Scientist: The target is the nucleotide exchange factor GrpE from Verrucomicrobiaceae: MQQLRTLRASFEDILAQHGVTEFKVRPDTEVDIALRQRIAVVENRSGTGKTRVTECYRPGYLYAPGDGREIVLRKVEVKTSSE

The starting nanobody, numbered sequentially along its chain, is: QVQLVESGGGPVEAGGSLRLSCAASGRTSDILTMAWFRQAPGKEREFLSVLFRGGPSASIADSVKGRFTMSRDPAKITVYLQMNGLKPEDTAVYYCAAATNIYYPSYYSPDLYDDWGQGTQVTVSS

Predicted structure:
């Protein structure tokens, strides 16, 4: 486990060297139009209230090629609730 | 935690150049991103540039694009802001900031950053 975790960290450093980094969403963030484009909902508890993130299940990945653009390579996997 | 120390500020004539440095110490292995902000008197902090750990280049704010360049040394513990063609409106306190995560909405928000330097004053005279 220790060697695998060390290897994974080195791999993520290599990704960052090429402009690819993890990103996350804080619990209780309200899901608006902009956020919907950046998340994948893996579980939702339905209700009549505003939809909010309850858990960041898996981080997403961003690509910043250095020309001012920010490109979502993988959406953040989240759990949400509108209860 | 991470300690950040800016240096390289000071008085400069319009049209001149300065190079700001930000040295990081402490738990620097957790730093995911470093950014430059500035704050002119009576204004809110303004995002200038960001560099991801290991990233090939920085994202630069439109207001300074073409004049400011952000870089790092190969050891990834010091970042720089090269400022060329300085104007009186560039007069501000310049801040270095560091974060261990990138949270929505993104890296241009001051609220992302956990650790800040004390700031270094840049004063551009005409």
């Amino acid at each position: 486990m220790q060697q695998l975790r060390t290897l994974r960290a080195s791999f993520e450093d290599i990704l960052a060297q090429h402009g690819v980094t993890e990103f996350k969403v804080r619990p209780d963030t309200e899901v608006d139009i902009a956020l919907r484009q950046r998340i994948a909902v893996v579980e939702n508890r339905s209700g009549t209230g505003k939809t909010r993130v309850t858990e960041c299940y898996r981080p997403g990945y961003l690509y910043a090629p250095g020309d001012g653009r920010e490109i979502v390579l993988r959406k953040v996997e989240v759990k949400t609730s509108s209860e | 935690q991470v300690q950040l120390v800016e240096s390289g500020g000071g008085p400069v004539e319009a049209g001149g150049s300065l190079r700001l440095s930000c040295a990081a110490s402490g738990r620097t292995s957790d730093i995911l991103t470093m950014a430059w902000f500035r704050q002119a008197p009576g204004k809110e902090r303004e995002f200038l540039s960001v560099l991801f750990r290991g990233g090939p280049s920085a994202s630069i704010a439109d207001s300074v694009k073409g004049r400011f360049t952000m870089s790092r040394d190969p050891a990834k513990i010091t970042v720089y802001l090269q400022m060329n063609g300085l104007k009186p409106e560039d007069t501000a306190v310049y801040y270095c900031a560091a974060a261990t995560n990138i949270y929505y909405p993104s890296y241009y928000s001051p609220d992302l950053y956990d650790d800040w330097g004390q700031g270094t004053q840049v004063t551009v005279s005409s």

Colleague: All the structures and outcomes here are computed predictions, untested by experiment.

Scientist: What does Tyr103Glu in the binder's CDR3 do?

Colleague: Computed binding goes down sharply. Tyr103 lies against the target's Lys24, Val25 and Arg26. Glutamate might seem suited to those positive neighbors, but it gives up the broad ring, which probably matters more than charge. The mutant cannot be placed reliably, so its contacts are unknown.

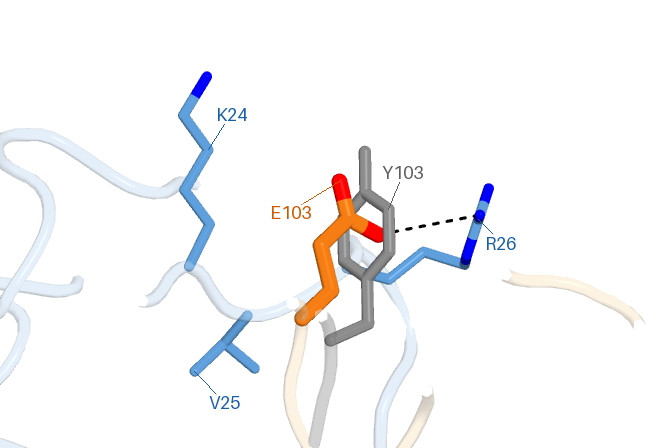
Tyr103Glu is shown with the old side chain in gray, the new one in orange, and target Lys24, Val25 and Arg26 in blue. Here and below, any dashes link polar atoms that lie close in one sampled model; the text counts only contacts that most of the models share.

Scientist: And Gly54Ser in CDR2, with Ile102Val and Tyr103Val in CDR3?

Colleague: The calculation strongly disfavors that mutant and finds no dependable pose. Originally, Gly54 grazes target Ala16 and Gln17, while Ile102 rests on target Thr21 and Phe23 and hydrogen-bonds to Lys24, backbone to backbone. Losing the Tyr103 ring is again a plausible cause, though the three substitutions are not separated.

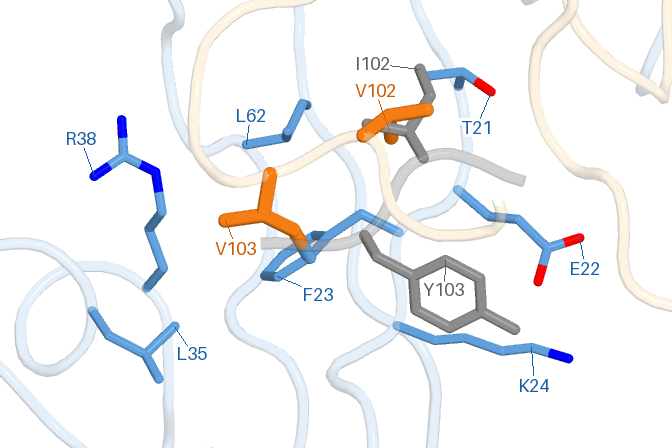
Ile102Val and Tyr103Val appear near target Thr21, Phe23 and Lys24.

Scientist: What about Arg53Val, Tyr103Arg and Ser106Tyr?

Colleague: Predicted affinity is much lower, with no trustworthy pose. The substitutions remove the side chains behind a salt bridge from CDR2's Arg53 to target Asp13 and a hydrogen bond from CDR3's Ser106 to target Glu70. Arg103 would also bring positive charge toward target Lys24 and Arg26. Any of these could contribute.

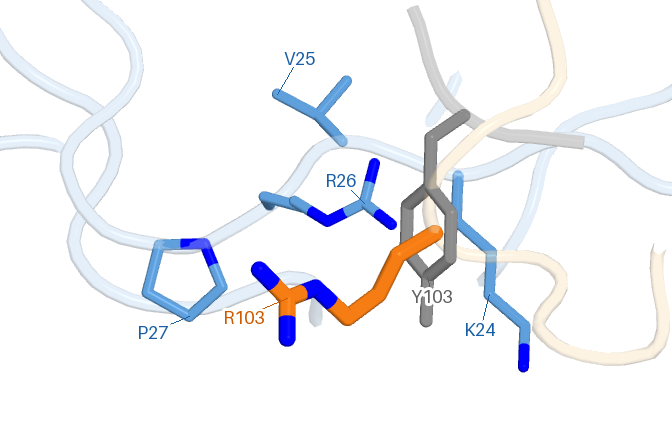
Tyr103Arg is laid onto the earlier design's pose beside target Lys24, Val25, Arg26 and Pro27.

Scientist: How does Ser57Ile with Pro105Trp fare?

Colleague: It is heavily disfavored by the calculation, and its placement is uncertain. Ser57 in CDR2 only brushes target Pro65, while the backbone of Pro105 in CDR3 hydrogen-bonds to target Arg38. Trading a rigid proline for a bulky tryptophan may distort the loop, but isoleucine could share the blame.

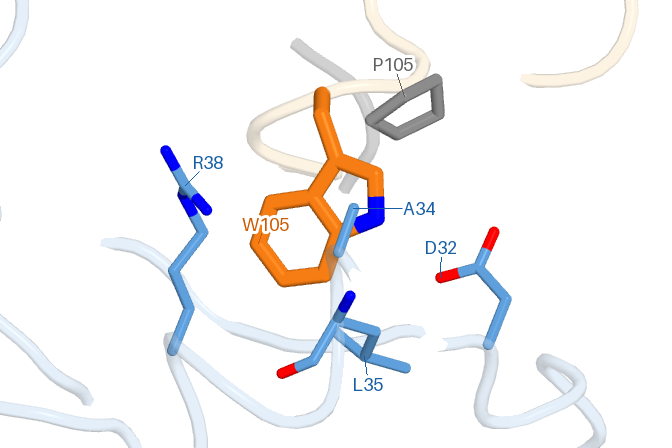
Pro105Trp is drawn with target Asp32, Ala34, Leu35 and Arg38.

Scientist: And Arg53Tyr with Gly54Glu?

Colleague: Computed binding falls steeply, again without a reliable pose. Tyrosine cannot replace the salt bridge to target Asp13, and glutamate adds negative charge near that acidic residue. Repulsion is a reasonable guess. The starting nanobody remains the working design.

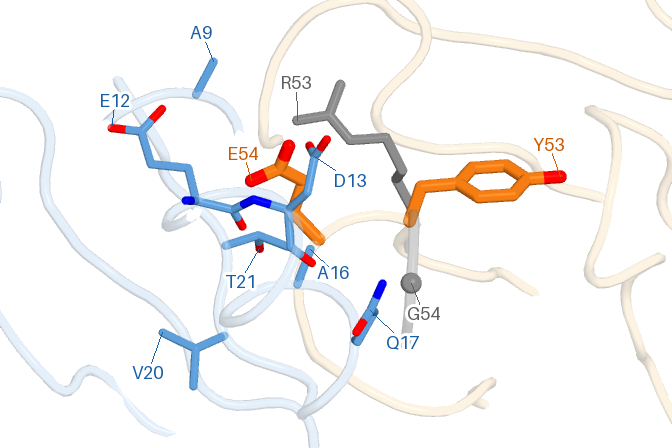
Arg53Tyr and Gly54Glu are laid onto the earlier design's pose near target Asp13, Ala16 and Gln17.

Scientist: What happens with Pro56Gly, Ile102Val and Leu112Gly?

Colleague: Predicted affinity is higher, and this becomes the working design. In CDR2, Pro56 leans on target Gln17, which Gly56 only skims. Val102 loses the packing against target Thr21 but keeps Phe23 and the backbone bond to Lys24. In CDR3, Leu112 has no lasting contact, and Gly112 just reaches target Arg26. Elsewhere, binder Tyr108 meets target Glu70, and binder Asp114 forms a salt bridge with Arg26. Smaller residues may let the loops settle better, though this mutant credits none individually.

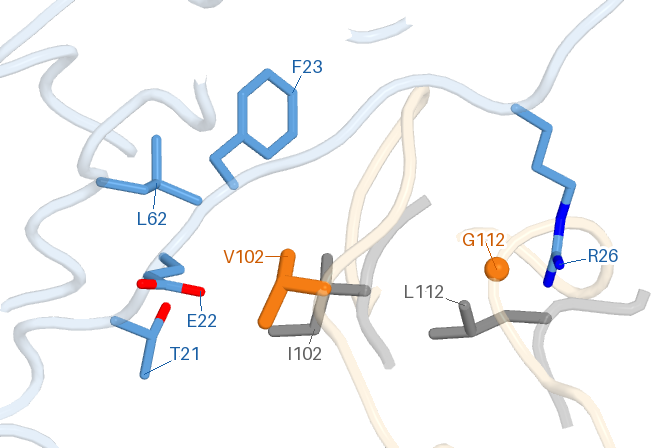
Ile102Val and Leu112Gly are shown with target Thr21, Phe23 and Arg26.

Scientist: What does Tyr104Trp do in CDR3?

Colleague: Computed binding goes up, so tryptophan joins the working design. It keeps the tyrosine's packing against target Phe23, Ala34, Leu35 and Arg38, and the backbone bond to Lys24, while giving up the Thr29 contact and hydrogen bonds to Asp32 and the Leu35 backbone. The larger ring may suit this mostly nonpolar patch. The binder also shifts: its Tyr107 gains a hydrogen bond to target Glu70 and its Asp111 backbone one to Arg26, while its Pro105 loses the bond to Arg38.

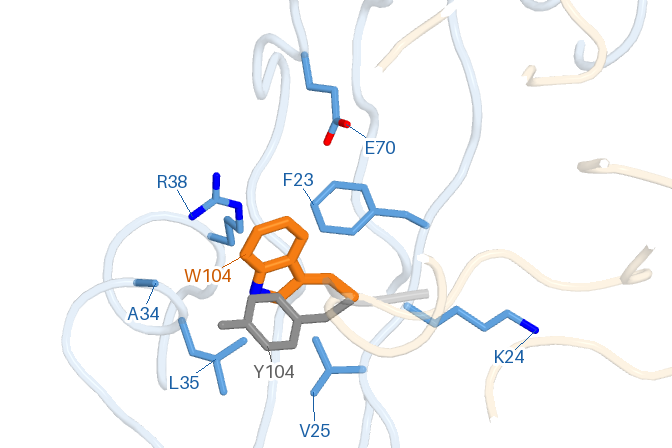
Tyr104Trp sits among target Phe23, Ala34, Leu35 and Arg38.

Scientist: And Arg53Ser alone?

Colleague: Predicted affinity is far lower. The salt bridge to target Asp13 disappears, serine makes no stable contact, and the binder moves. Arginine's reach and charge apparently help hold CDR2, which fits the earlier mutants carrying valine or tyrosine there.

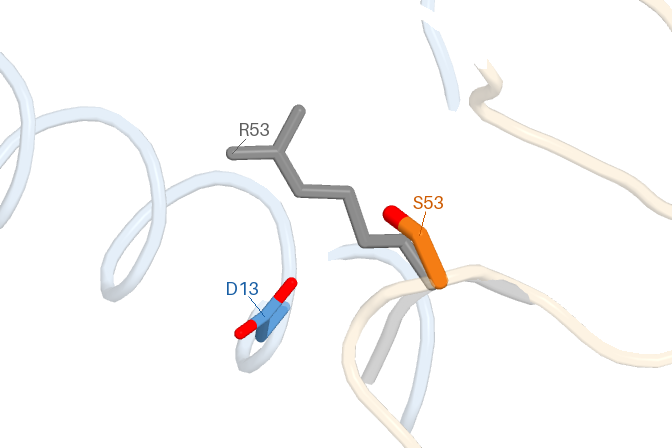
Arg53Ser is shown near target Asp13, with the old binder laid onto the new pose.

Scientist: What about Ala58Leu with Gly112Trp?

Colleague: The calculation strongly disfavors the pair. Ala58 in CDR2 sits against target Glu70, whereas Leu58 merely grazes Gly66. Trp112 finds target Leu62, but the pose changes, and binder Tyr107 and Tyr108 lose their hydrogen bonds to Glu70 as binder Ser106 gains one. The added bulk may displace a better arrangement.

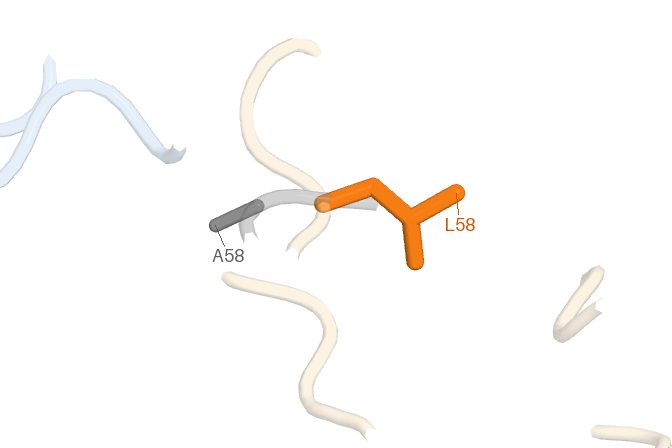
Ala58Leu is shown with the old binder laid onto the new pose and no target residue close enough to draw.

Scientist: How does the reversal Val102Ile come out?

Colleague: Computed binding goes down a long way. Isoleucine keeps target Phe23 and the Lys24 backbone bond, and even adds backbone bonding to Glu22, so the contacts do not explain the drop. The pose shifts, perhaps to accommodate the extra carbon. This does isolate a preference for valine in the working design.

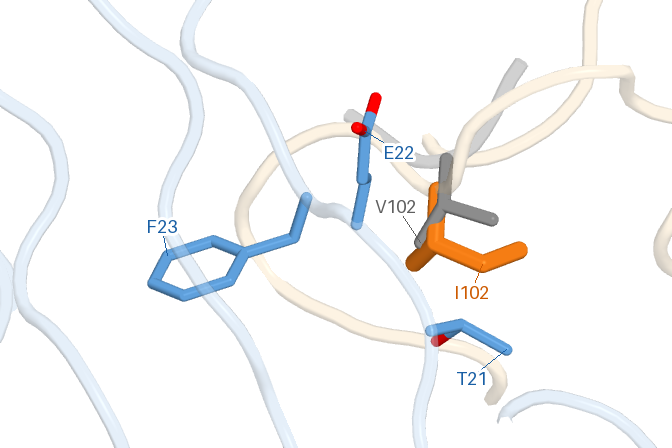
Val102Ile appears beside target Thr21, Glu22 and Phe23.

Scientist: And Val102Ile together with Trp104Tyr and Asp114Ser?

Colleague: Predicted affinity is much lower. Ile102 makes the same contacts as in the previous mutant. Tyr104 hydrogen-bonds to target Asp32 and the Leu35 backbone but lacks tryptophan's packing with Phe23 and Ala34. Binder position 114 now has no steady partner with either residue. Isoleucine could account for the loss, since it is disfavored alone.

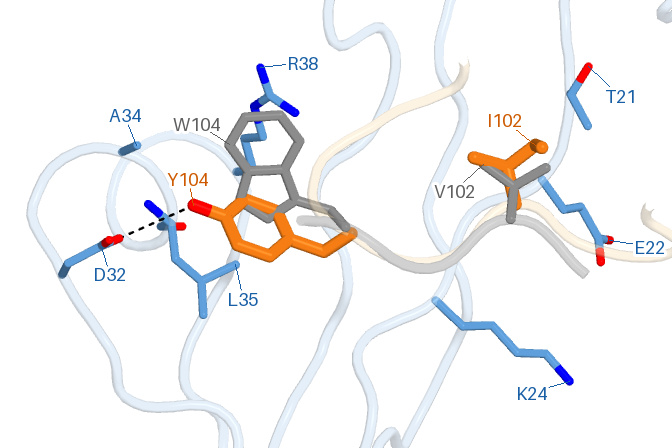
Trp104Tyr and Val102Ile are drawn with target Glu22, Lys24, Asp32, Leu35 and Arg38.

Scientist: What about Asn101Glu with Trp104Tyr?

Colleague: That mutant is disfavored by the calculation. In CDR3, Asn101 hydrogen-bonds to target Lys24, and glutamate turns this into a salt bridge with some packing. Tyr104 retains tryptophan's partners and adds a bond to target Asp32. However, the binder moves, and its Tyr107 and Tyr108 lose their hydrogen bonds to target Glu70, which may outweigh the new charge pair.

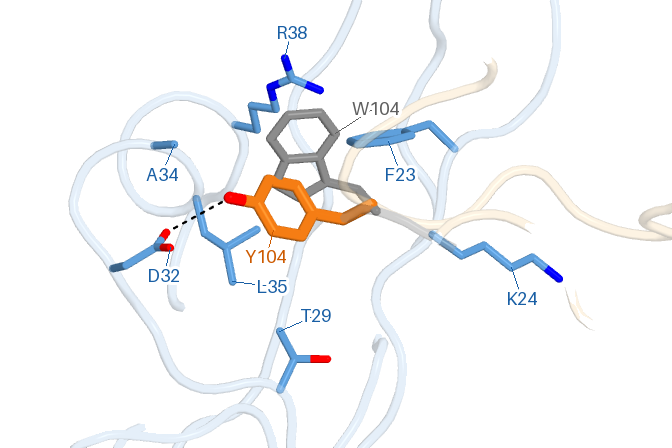
Trp104Tyr is shown among target Phe23, Asp32, Ala34, Leu35 and Arg38.

Scientist: What comes of Gly56Pro, Val102Ile and Trp104Phe?

Colleague: Computed binding drops greatly. Binder position 56 exchanges faint contact with target Ala64 and Gly66 for faint contact with Gln17. Phe104 holds target Ala34, Leu35 and Arg38 but loses Phe23, and the shifted binder again lacks the tyrosine bonds to Glu70. With Ile102 present, phenylalanine cannot be judged separately.

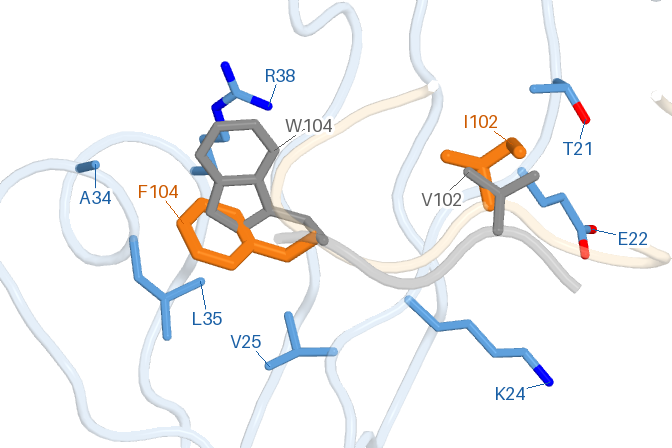
Trp104Phe and Val102Ile appear with target Glu22, Lys24, Ala34, Leu35 and Arg38.

Scientist: And Ser57Leu with Trp104Tyr?

Colleague: The calculation favors it, and both substitutions enter the working design. Leu57 keeps serine's backbone bond to target Gly68 and adds packing against that loop residue. Tyr104 loses target Ala34, retains Phe23, Leu35, Arg38 and the Lys24 backbone bond, and gains a hydrogen bond to Arg38. Only Leu57 distinguishes this mutant from the working design before Tyr104Trp, so leucine appears helpful alongside Tyr104, probably through its added nonpolar surface.

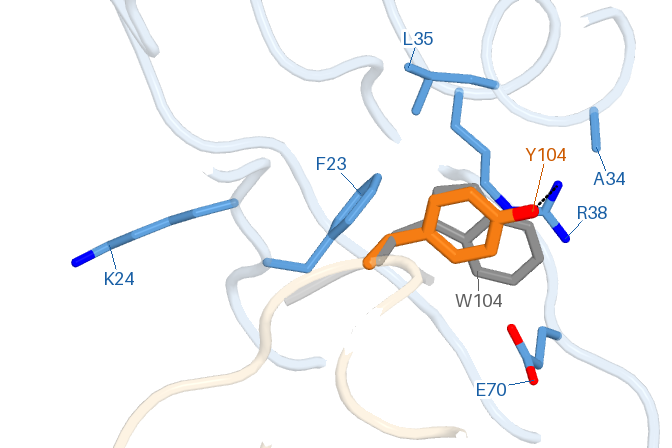
Trp104Tyr is drawn beside target Phe23, Lys24, Ala34, Leu35 and Arg38.

Scientist: What do Leu32Ser, Gly54Arg and Val102Ala do?

Colleague: Predicted affinity is far lower, and no clear pose emerges. In the working design, CDR1's Leu32 lightly touches target Thr21, and Gly54 skims the target from Ala16 to Gly19. Arginine may crowd that helix end, and alanine may be too short to cover target Phe23 as valine does, but neither effect is isolated.

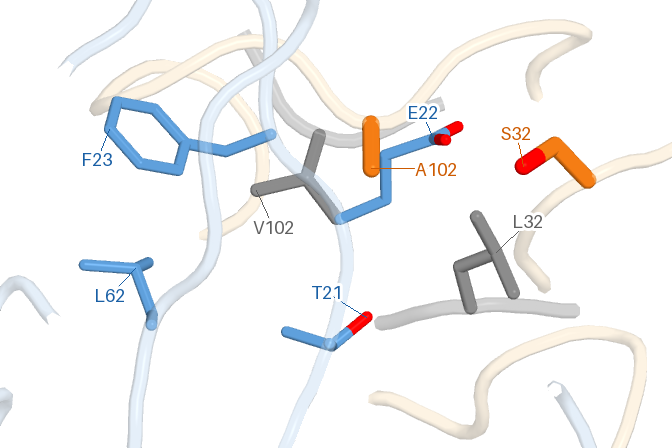
Val102Ala and Leu32Ser are shown near target Thr21, Glu22, Phe23 and Leu62.

Scientist: How about Gly54Ile with Ser59Arg, both in CDR2?

Colleague: Computed binding goes down sharply. Ile54 presses against target Ala16 and Thr21, while Arg59, like serine, hardly reaches target Gly68 and Glu70. Binder Leu57 loses its backbone bond to Gly68, and binder Tyr103 its contact with Val25. Filling the space beside glycine may pry other contacts apart, although arginine could contribute.

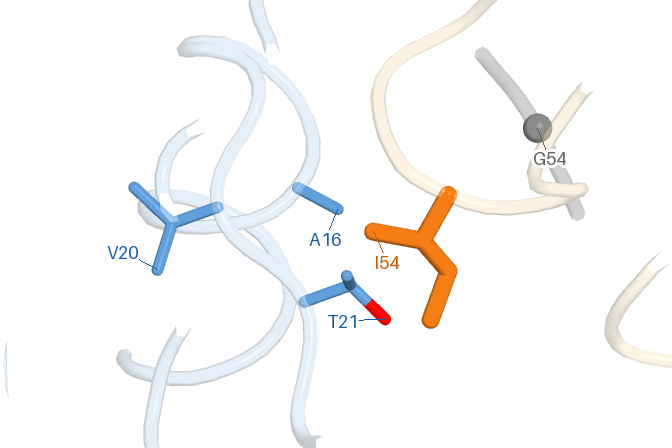
Gly54Ile is shown with target Ala16, Val20 and Thr21, with the old binder laid onto the new pose.

Scientist: And Asn101Tyr?

Colleague: It is strongly disfavored by the calculation. The ring lies against target Glu22 and Lys24, but asparagine's hydrogen bond to Lys24 is gone. The binder shifts, and despite new contacts elsewhere, its Phe52 loses target Leu62, its Leu57 the Gly68 backbone bond, and its Tyr103 the Val25 contact. A compact, neutral polar side chain seems to fit better here.

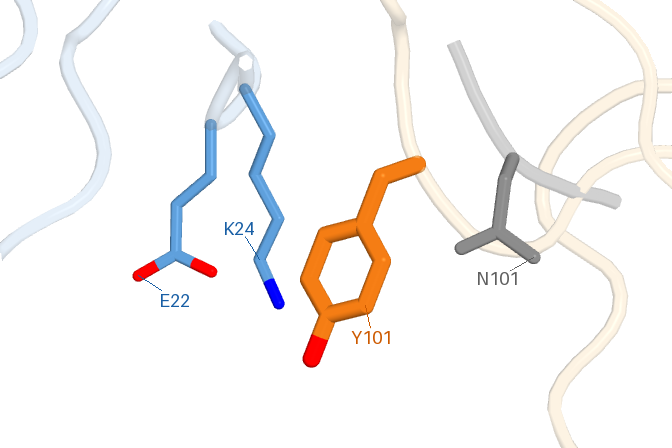
Asn101Tyr appears beside target Glu22 and Lys24.

Scientist: Which design is best overall?

Colleague: The one carrying Pro56Gly, Ser57Leu, Ile102Val and Leu112Gly, with position 104 back at tyrosine. Its modelled interface is confident, and its predicted affinity is much higher than the starting nanobody's: QVQLVESGGGPVEAGGSLRLSCAASGRTSDILTMAWFRQAPGKEREFLSVLFRGGGLASIADSVKGRFTMSRDPAKITVYLQMNGLKPEDTAVYYCAAATNVYYPSYYSPDGYDDWGQGTQVTVSS

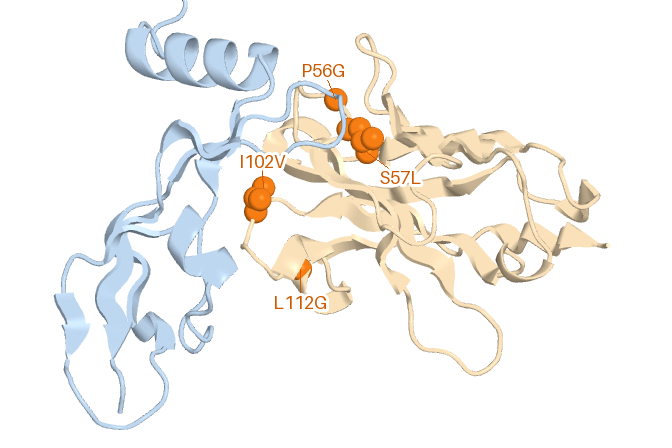
The whole final complex shows the target in pale blue and the binder in pale orange, with side chains that differ from the start as orange spheres.

Scientist: So what does this target want from a binder?

Colleague: The predictions favor a CDR3 whose backbone pairs with target Lys24 through binder positions 102 and 104. Along that stretch, they prefer a compact Asn101 bonding to Lys24, Val102 against target Phe23, and aromatic Tyr103 across target Lys24 to Arg26. Tyrosine or tryptophan at 104 covers target Phe23, Leu35 and Arg38. Binder Tyr107 and Tyr108 hydrogen-bond to target Glu70, while binder Ser106 and the Asp111 backbone engage target Arg26.

In CDR2, the favored design sets aromatic Phe52 against target Thr21, Leu62 and Ala64, and nonpolar Leu57 against target Gly68. The predictions also favor keeping binder Arg53, although its salt bridge is not among the final model's main contacts.

They disfavor isoleucine at binder position 102 and tyrosine at 101, as well as removing the ring at 103. Replacing the glycines at 54, 56 or 112 also looks risky, though that evidence comes only from combined substitutions. A new local contact often fails to raise computed binding when the rest of the interface has to move to allow it.